# Side-chain swaps in a nanobody against a bacterial transcriptional regulator

Target, a bacterial transcriptional regulator: MGFVSKEKFAVEVGKRIKKYREEAGMSQEELAHKCEMYRTYIGHLENGRYSPSAYILMKIAKSLKTPIQNLYP

Starting nanobody, numbered sequentially along its chain: QVQLVESGGGLVQPGGSLRLSCAASGSISSLNAVGWYRQAPGEQRESVASMDSDGKTDYADSVKGRFTISRDNAKNTVALQMNSLKPEDTAVYYCHAQSWTPSDFSSYWGQGTQVTVSS

Predicted starting complex, target first:
Amino acid sequence: MGFVSKEKFAVEVGKRIKKYREEAGMSQEELAHKCEMYRTYIGHLENGRYSPSAYILMKIAKSLKTPIQNLYP
Amino acid sequence: QVQLVESGGGLVQPGGSLRLSCAASGSISSLNAVGWYRQAPGEQRESVASMDSDGKTDYADSVKGRFTISRDNAKNTVALQMNSLKPEDTAVYYCHAQSWTPSDFSSYWGQGTQVTVSS
Repeated sequence: MGFVSKEKFAVEVGKRIKKYREEAGMSQEELAHKCEMYRTYIGHLENGRYSPSAYILMKIAKSLKTPIQNLYP
Repeated sequence: QVQLVESGGGLVQPGGSLRLSCAASGSISSLNAVGWYRQAPGEQRESVASMDSDGKTDYADSVKGRFTISRDNAKNTVALQMNSLKPEDTAVYYCHAQSWTPSDFSSYWGQGTQVTVSS
């Protein structure tokens, strides 16, 4: 029994970012501005293309007003 | 490392104009996105204008039609043209840039330049 790949982990994190962003009624642009980031970067995260640091995930969770645990599979 | 230096702030009367400039220096392959933020006393820093990696611009509703972000590749600068200024535009304005790859993320802020709109 091994760990999931970093790529598969990034995809699952991205899906959760999108889920909670949509539940909060935010566009990608709105989330990006709250995080002091840019829409295309948020898009890359949601599509699982990038591996965000724990610090980036903390900023996103705070901006979404959701516990950071919800962004982890 | 990338360093960002703003210039062009100052005191201006309502209805006036200012042009902010941001010079980027240092070793970087490219900046993926650039933007301007502002922070008034007692408020959170807010996005004013952005130019994303696909070249699309976006503006805060409060500045649409009055502010224009632009980028000059020859001079390696980013500018914010601010027209029809109002007292509520009074703030410290920060140049911001980010670069990213699939595994790395860097965020760069300027030191800020004061814009004061008052008669």

All structures and binding effects here were computed, not observed.

## Trial 1

Should the binder carry D52T+F105N, the prediction ran, its affinity would fall sharply. In CDR2, Asp52 had hydrogen-bonded to target Thr40, while Phe105 in CDR3 had rested against target Tyr41 and Ile56. The variant could not be placed reliably. Polar asparagine plausibly suited that hydrophobic patch poorly, though either swap could have been responsible.

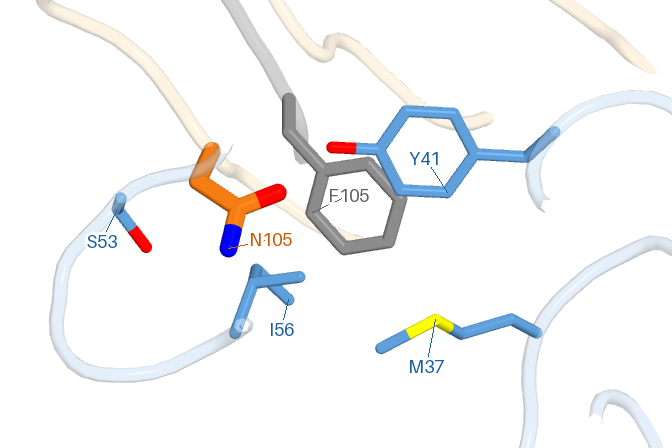
F105N beside target Met37, Tyr41, Ser53 and Ile56, with the old side chain gray, the new one orange and target residues blue. Dashes in these pictures mark polar contacts in a single prediction; the discussion ignores those that don't recur across predictions.

## Trial 2

D52K+D58S+P102E greatly impaired predicted binding and left the binding geometry uncertain. Removing Asp58 from beside target Glu29 should have eased repulsion. However, lysine reversed the charge of Asp52, and glutamate put a charge where Pro102 had met the ring of target Tyr50.

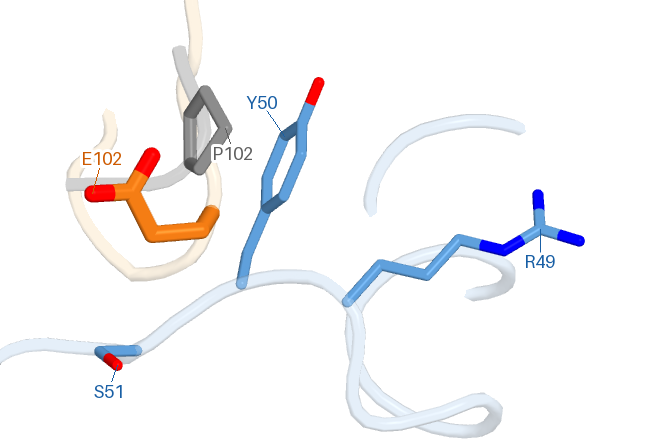
P102E, overlaid on the earlier design's pose, near target Arg49, Tyr50 and Ser51.

## Trial 3

The complex bearing K56S+D58I was predicted to be tighter than the starting one, and this variant became the current lead. Ile58 lay against target Glu29 without aspartate's negative charge, a likely benefit. Ser56 grazed target Arg39, where lysine had made no lasting contact. Elsewhere, binder Asp54 reached target Thr40, while framework Ser47 left target His33.

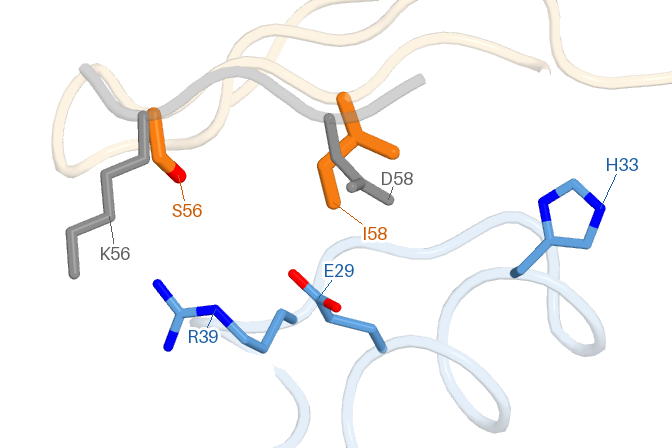
D58I and K56S with target Glu29, His33 and Arg39.

## Trial 4

The I58P+F105I variant's computed affinity rose above that of the current lead, and both swaps were carried forward. Pro58 stayed against target Glu29, and Ile105 kept phenylalanine's partners, target Tyr41 and Ile56. Binder Ser47 regained target His33, and binder Trp100 reached target Thr40. A stiffer CDR2 or a more compact hydrophobe may have improved the fit.

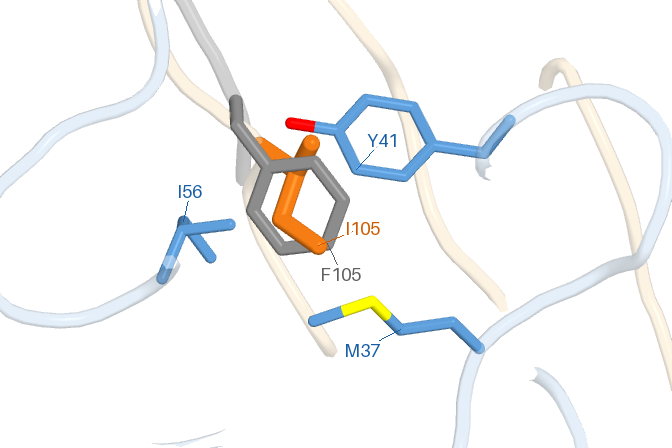
F105I among target Met37, Tyr41 and Ile56.

## Trial 5

With D54E+S56T+I105L, the binder's predicted affinity fell steeply. Glu54 preserved aspartate's salt bridge to target Arg39, Thr56 lost serine's light touch there, and Leu105 added target Met37 to its neighbors. However, binder Asp52 lost its hydrogen bonds to the backbone of target Arg39 and Thr40, and binder Ser53 lost its bond to Thr40. These conservative swaps apparently unsettled the CDR2 network.

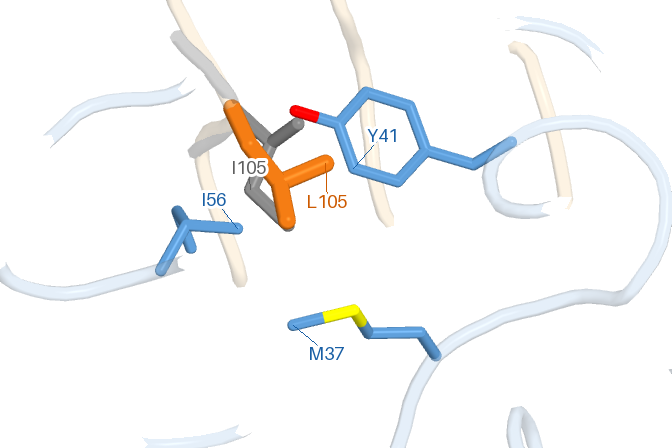
I105L among target Met37, Tyr41 and Ile56.

## Trial 6

S50G+S103A did not appreciably move predicted binding and was not adopted. Glycine loosened the contact of binder Ser50 with target Tyr38, while Ala103, like serine, only brushed target Ser51. Binder Trp100 drew away from target Thr40 and His44, suggesting that those contacts were dispensable.

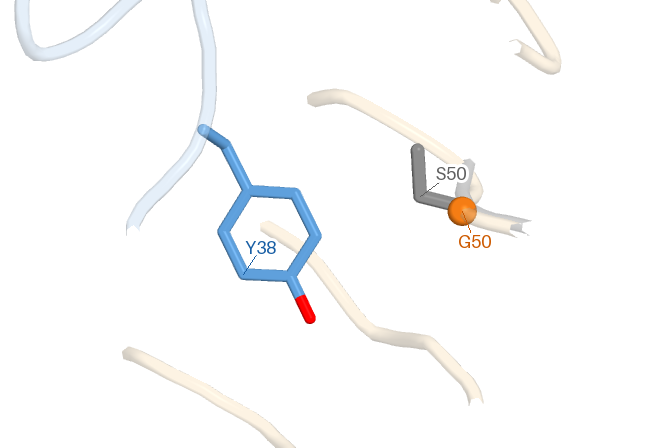
S50G next to target Tyr38.

## Trial 7

With P58D+Q98E+P102S, the modelled complex was much looser than with the current lead, and no dependable arrangement emerged. Asp58 restored a like charge near target Glu29. Glu98 lacked the amide with which glutamine had hydrogen-bonded to the backbone of target Glu36, and Ser102 removed a ring from beside target Tyr50. Any of these could have contributed.

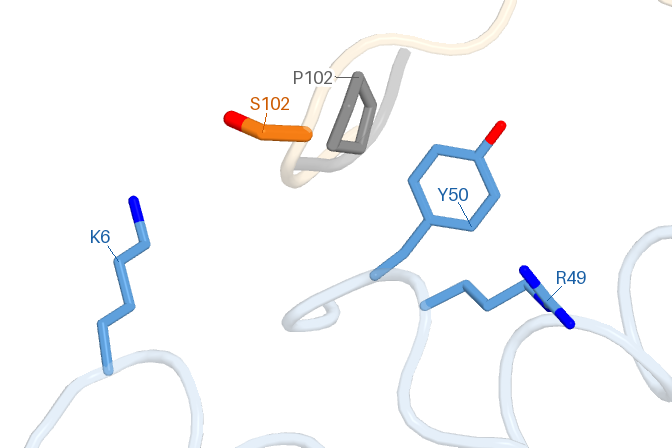
P102S near target Lys6, Arg49 and Tyr50.

## Trial 8

The G35T+S103N+D104E variant's predicted affinity sank far below that of the current lead, despite new hydrogen bonds. In CDR1, Thr35 kept glycine's backbone bond to target Tyr38 and added another. Asn103 bonded to the backbone of target Ser51 and Ser53, and Glu104 to target Ser53. Meanwhile, binder Tyr37, Ser47 and Ser50 lost target Glu36, His33 and Tyr38, respectively. Threonine's bulk may have pushed the surfaces apart.

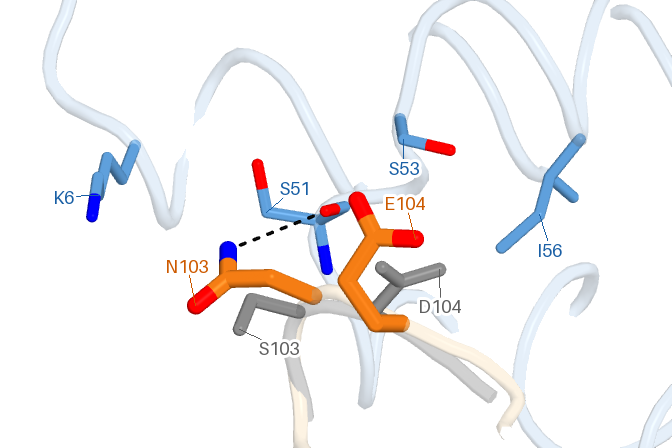
S103N and D104E with target Lys6, Ser51, Ser53 and Ile56.

## Trial 9

Were the binder to carry P102S+I105Y, its affinity was expected to drop heavily. Ser102 still met target Tyr50 but lost proline's backbone hydrogen bond to target Ser51. Tyr105 remained against target Tyr41 and Ile56, and binder Trp100 left target Thr40. A more flexible loop, or a hydroxyl in a hydrophobic site, may explain the loss.

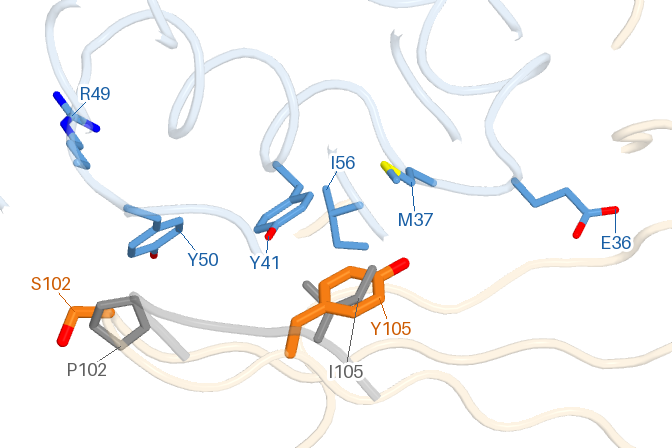
I105Y and P102S with target Met37, Tyr41, Tyr50 and Ile56.

## Trial 10

S53A+T101G+S103D left computed binding about level, so the current lead stood. Ala53 traded a hydrogen bond to target Thr40 for simple packing, and Gly101 skimmed target Tyr50 as threonine had. Asp103 formed a salt bridge with target Lys6, which may have offset the lost bond. Binder Trp100 again released target Thr40 and His44.

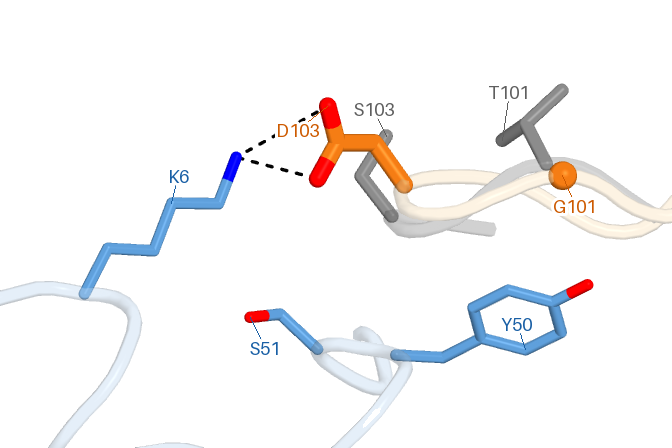
S103D and T101G with target Lys6, Tyr50 and Ser51.

## Trial 11

The predicted complex with A33G+V34W was about as tight as with the current lead, which was retained. Gly33 gave up most of alanine's contact with target Tyr38, while Trp34 hydrogen-bonded to that tyrosine through a backbone group. Small gains at binder Asp52 and Ser103 may have balanced binder Trp100's loss of target Tyr50.

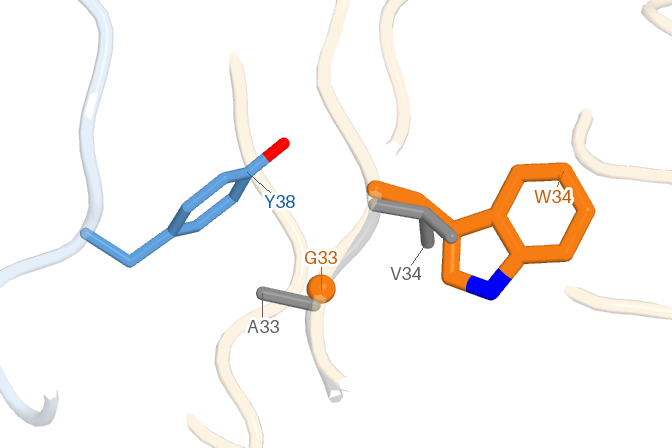
A33G and V34W beside target Tyr38.

## Trial 12

The V34P+D52L+I105F variant's modelled affinity fell far below that of the current lead, with no trustworthy placement. Leucine could not reproduce Asp52's side-chain hydrogen bonding around target Arg39 and Thr40, and proline may have distorted the strand near target Tyr38. Phe105, already tolerated in earlier designs, was a less likely cause.

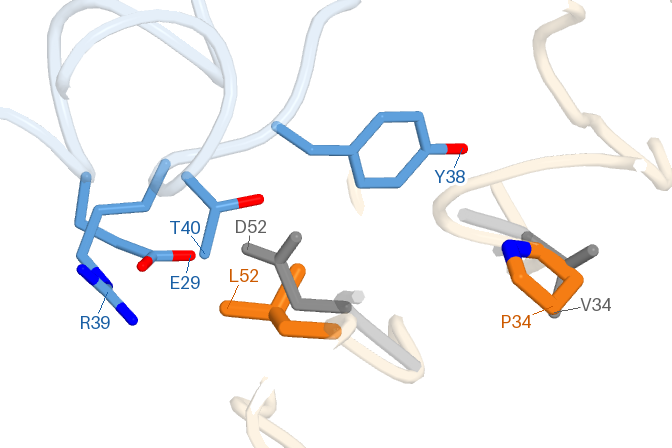
D52L and V34P, overlaid on the earlier design's pose, with target Glu29, Tyr38, Arg39 and Thr40.

## Trial 13

With V34M+S50D+P102W, the binder's predicted affinity rose, making this variant the current lead. Trp102 kept proline's contact with target Tyr50 and the backbone bond to target Ser51, and spread across target Lys6, Glu7, Ala10 and Arg49. Its broad indole ring probably covered surface that proline could not reach. Asp50 added a hydrogen bond to target His33 while staying against target Tyr38, which Met34, like valine, hardly touched.

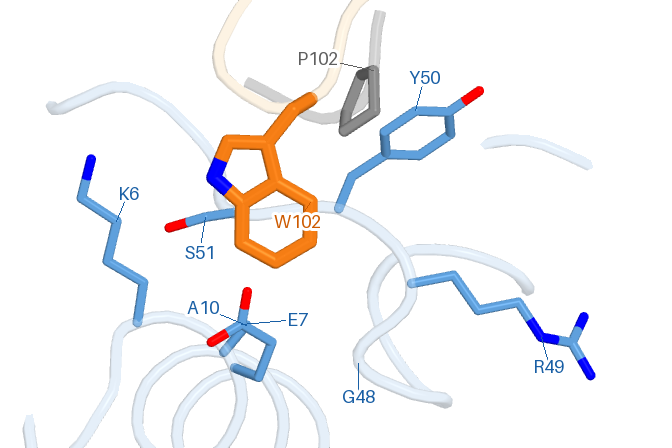
P102W among target Lys6, Glu7, Ala10, Arg49, Tyr50 and Ser51.

## Trial 14

S99R+S107A made little difference to predicted binding and was not kept. Neither CDR3 position held a persistent contact with the target before or after, so the added charge presumably had no partner.

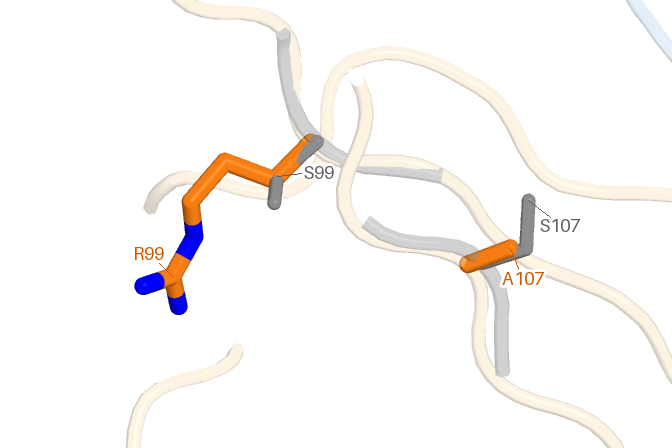
S99R and S107A, with no target residue close enough to be drawn.

## Trial 15

The complex bearing Q98E+S99R+W102P was computed to be looser than with the current lead. Pro102 retained only the backbone bond to target Ser51, forfeiting tryptophan's broad packing. Glu98 stayed against target Tyr38 but lost the bond to the backbone of target Glu36. Arg99 again had no partner, pointing to the other two swaps.

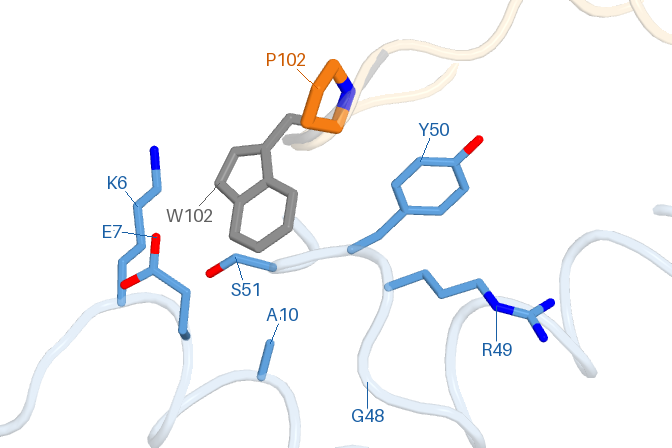
W102P near target Lys6, Glu7, Ala10, Arg49, Tyr50 and Ser51.

## Trial 16

The S53R+Q98F variant's expected affinity sank far below that of the current lead. Arg53 lost serine's hydrogen bond to target Thr40 and brought a positive charge to the loop facing target Arg39. Phe98 lay against target Met37, Tyr38 and Tyr41 but could not bond to the backbone of target Glu36. The extra packing apparently did not compensate.

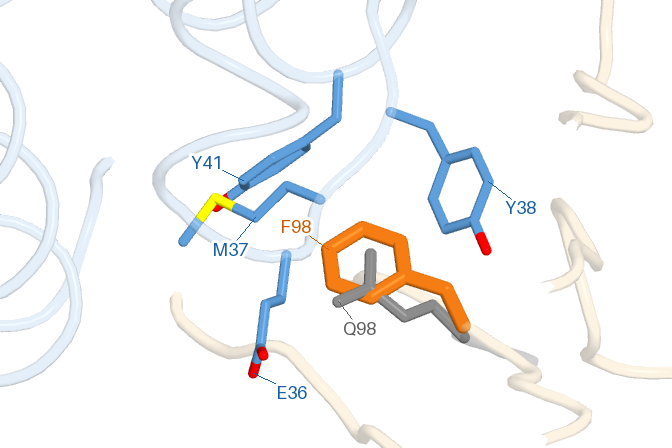
Q98F with target Glu36, Met37, Tyr38 and Tyr41.

## Final design

The best design came from trial 13 and carried V34M+S50D+K56S+D58P+P102W+F105I. It was predicted to bind far better than the starting nanobody, with a confidently modelled interface.

Final sequence: QVQLVESGGGLVQPGGSLRLSCAASGSISSLNAMGWYRQAPGEQRESVADMDSDGSTPYADSVKGRFTISRDNAKNTVALQMNSLKPEDTAVYYCHAQSWTWSDISSYWGQGTQVTVSS

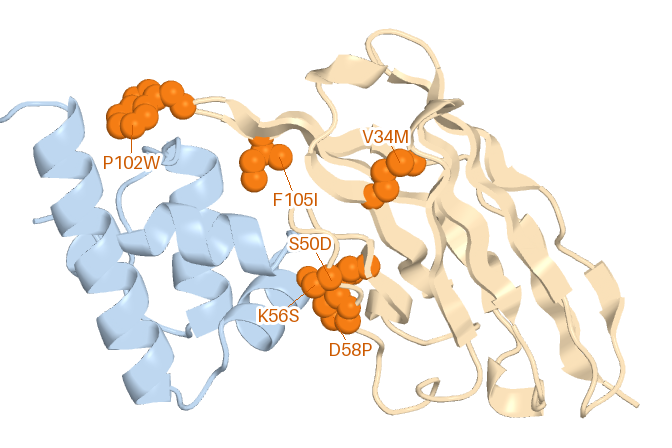
The final complex, with the target pale blue, the binder pale orange and side chains that differ from the start as orange spheres.

## What the predictions favored

Because swaps always came in groups, individual preferences remained inferences. Target Tyr38 was central, enclosed by binder Ala33, Gly35, Asp50, His96, Gln98 and Trp100. The predictions favored glycine at 35 and glutamine at 98, whose amide bonded to the backbone of target Glu36. Framework Tyr37, Arg45 and Trp109 surrounded that glutamate, with the arginine forming a salt bridge.

In CDR2, the predictions favored short polar side chains at 52 to 54, facing target Arg39 and Thr40, although alanine was tolerated at 53. Every variant replacing Asp52 fared much worse. Aspartate at 50 suited target His33, and an uncharged, nonpolar residue at 58 suited target Glu29.

In CDR3, the favored residues were tryptophan at 102, spanning target Lys6, Glu7, Ala10 and Arg49 to Ser51, and isoleucine at 105, against target Met37, Tyr41 and Ile56. Positions 99, 101 and 107 appeared permissive.

The predictions argued against a negative charge at 58, small or charged residues at 102, polar groups at 105, and new contacts gained at the expense of the CDR2 hydrogen bonds or framework packing.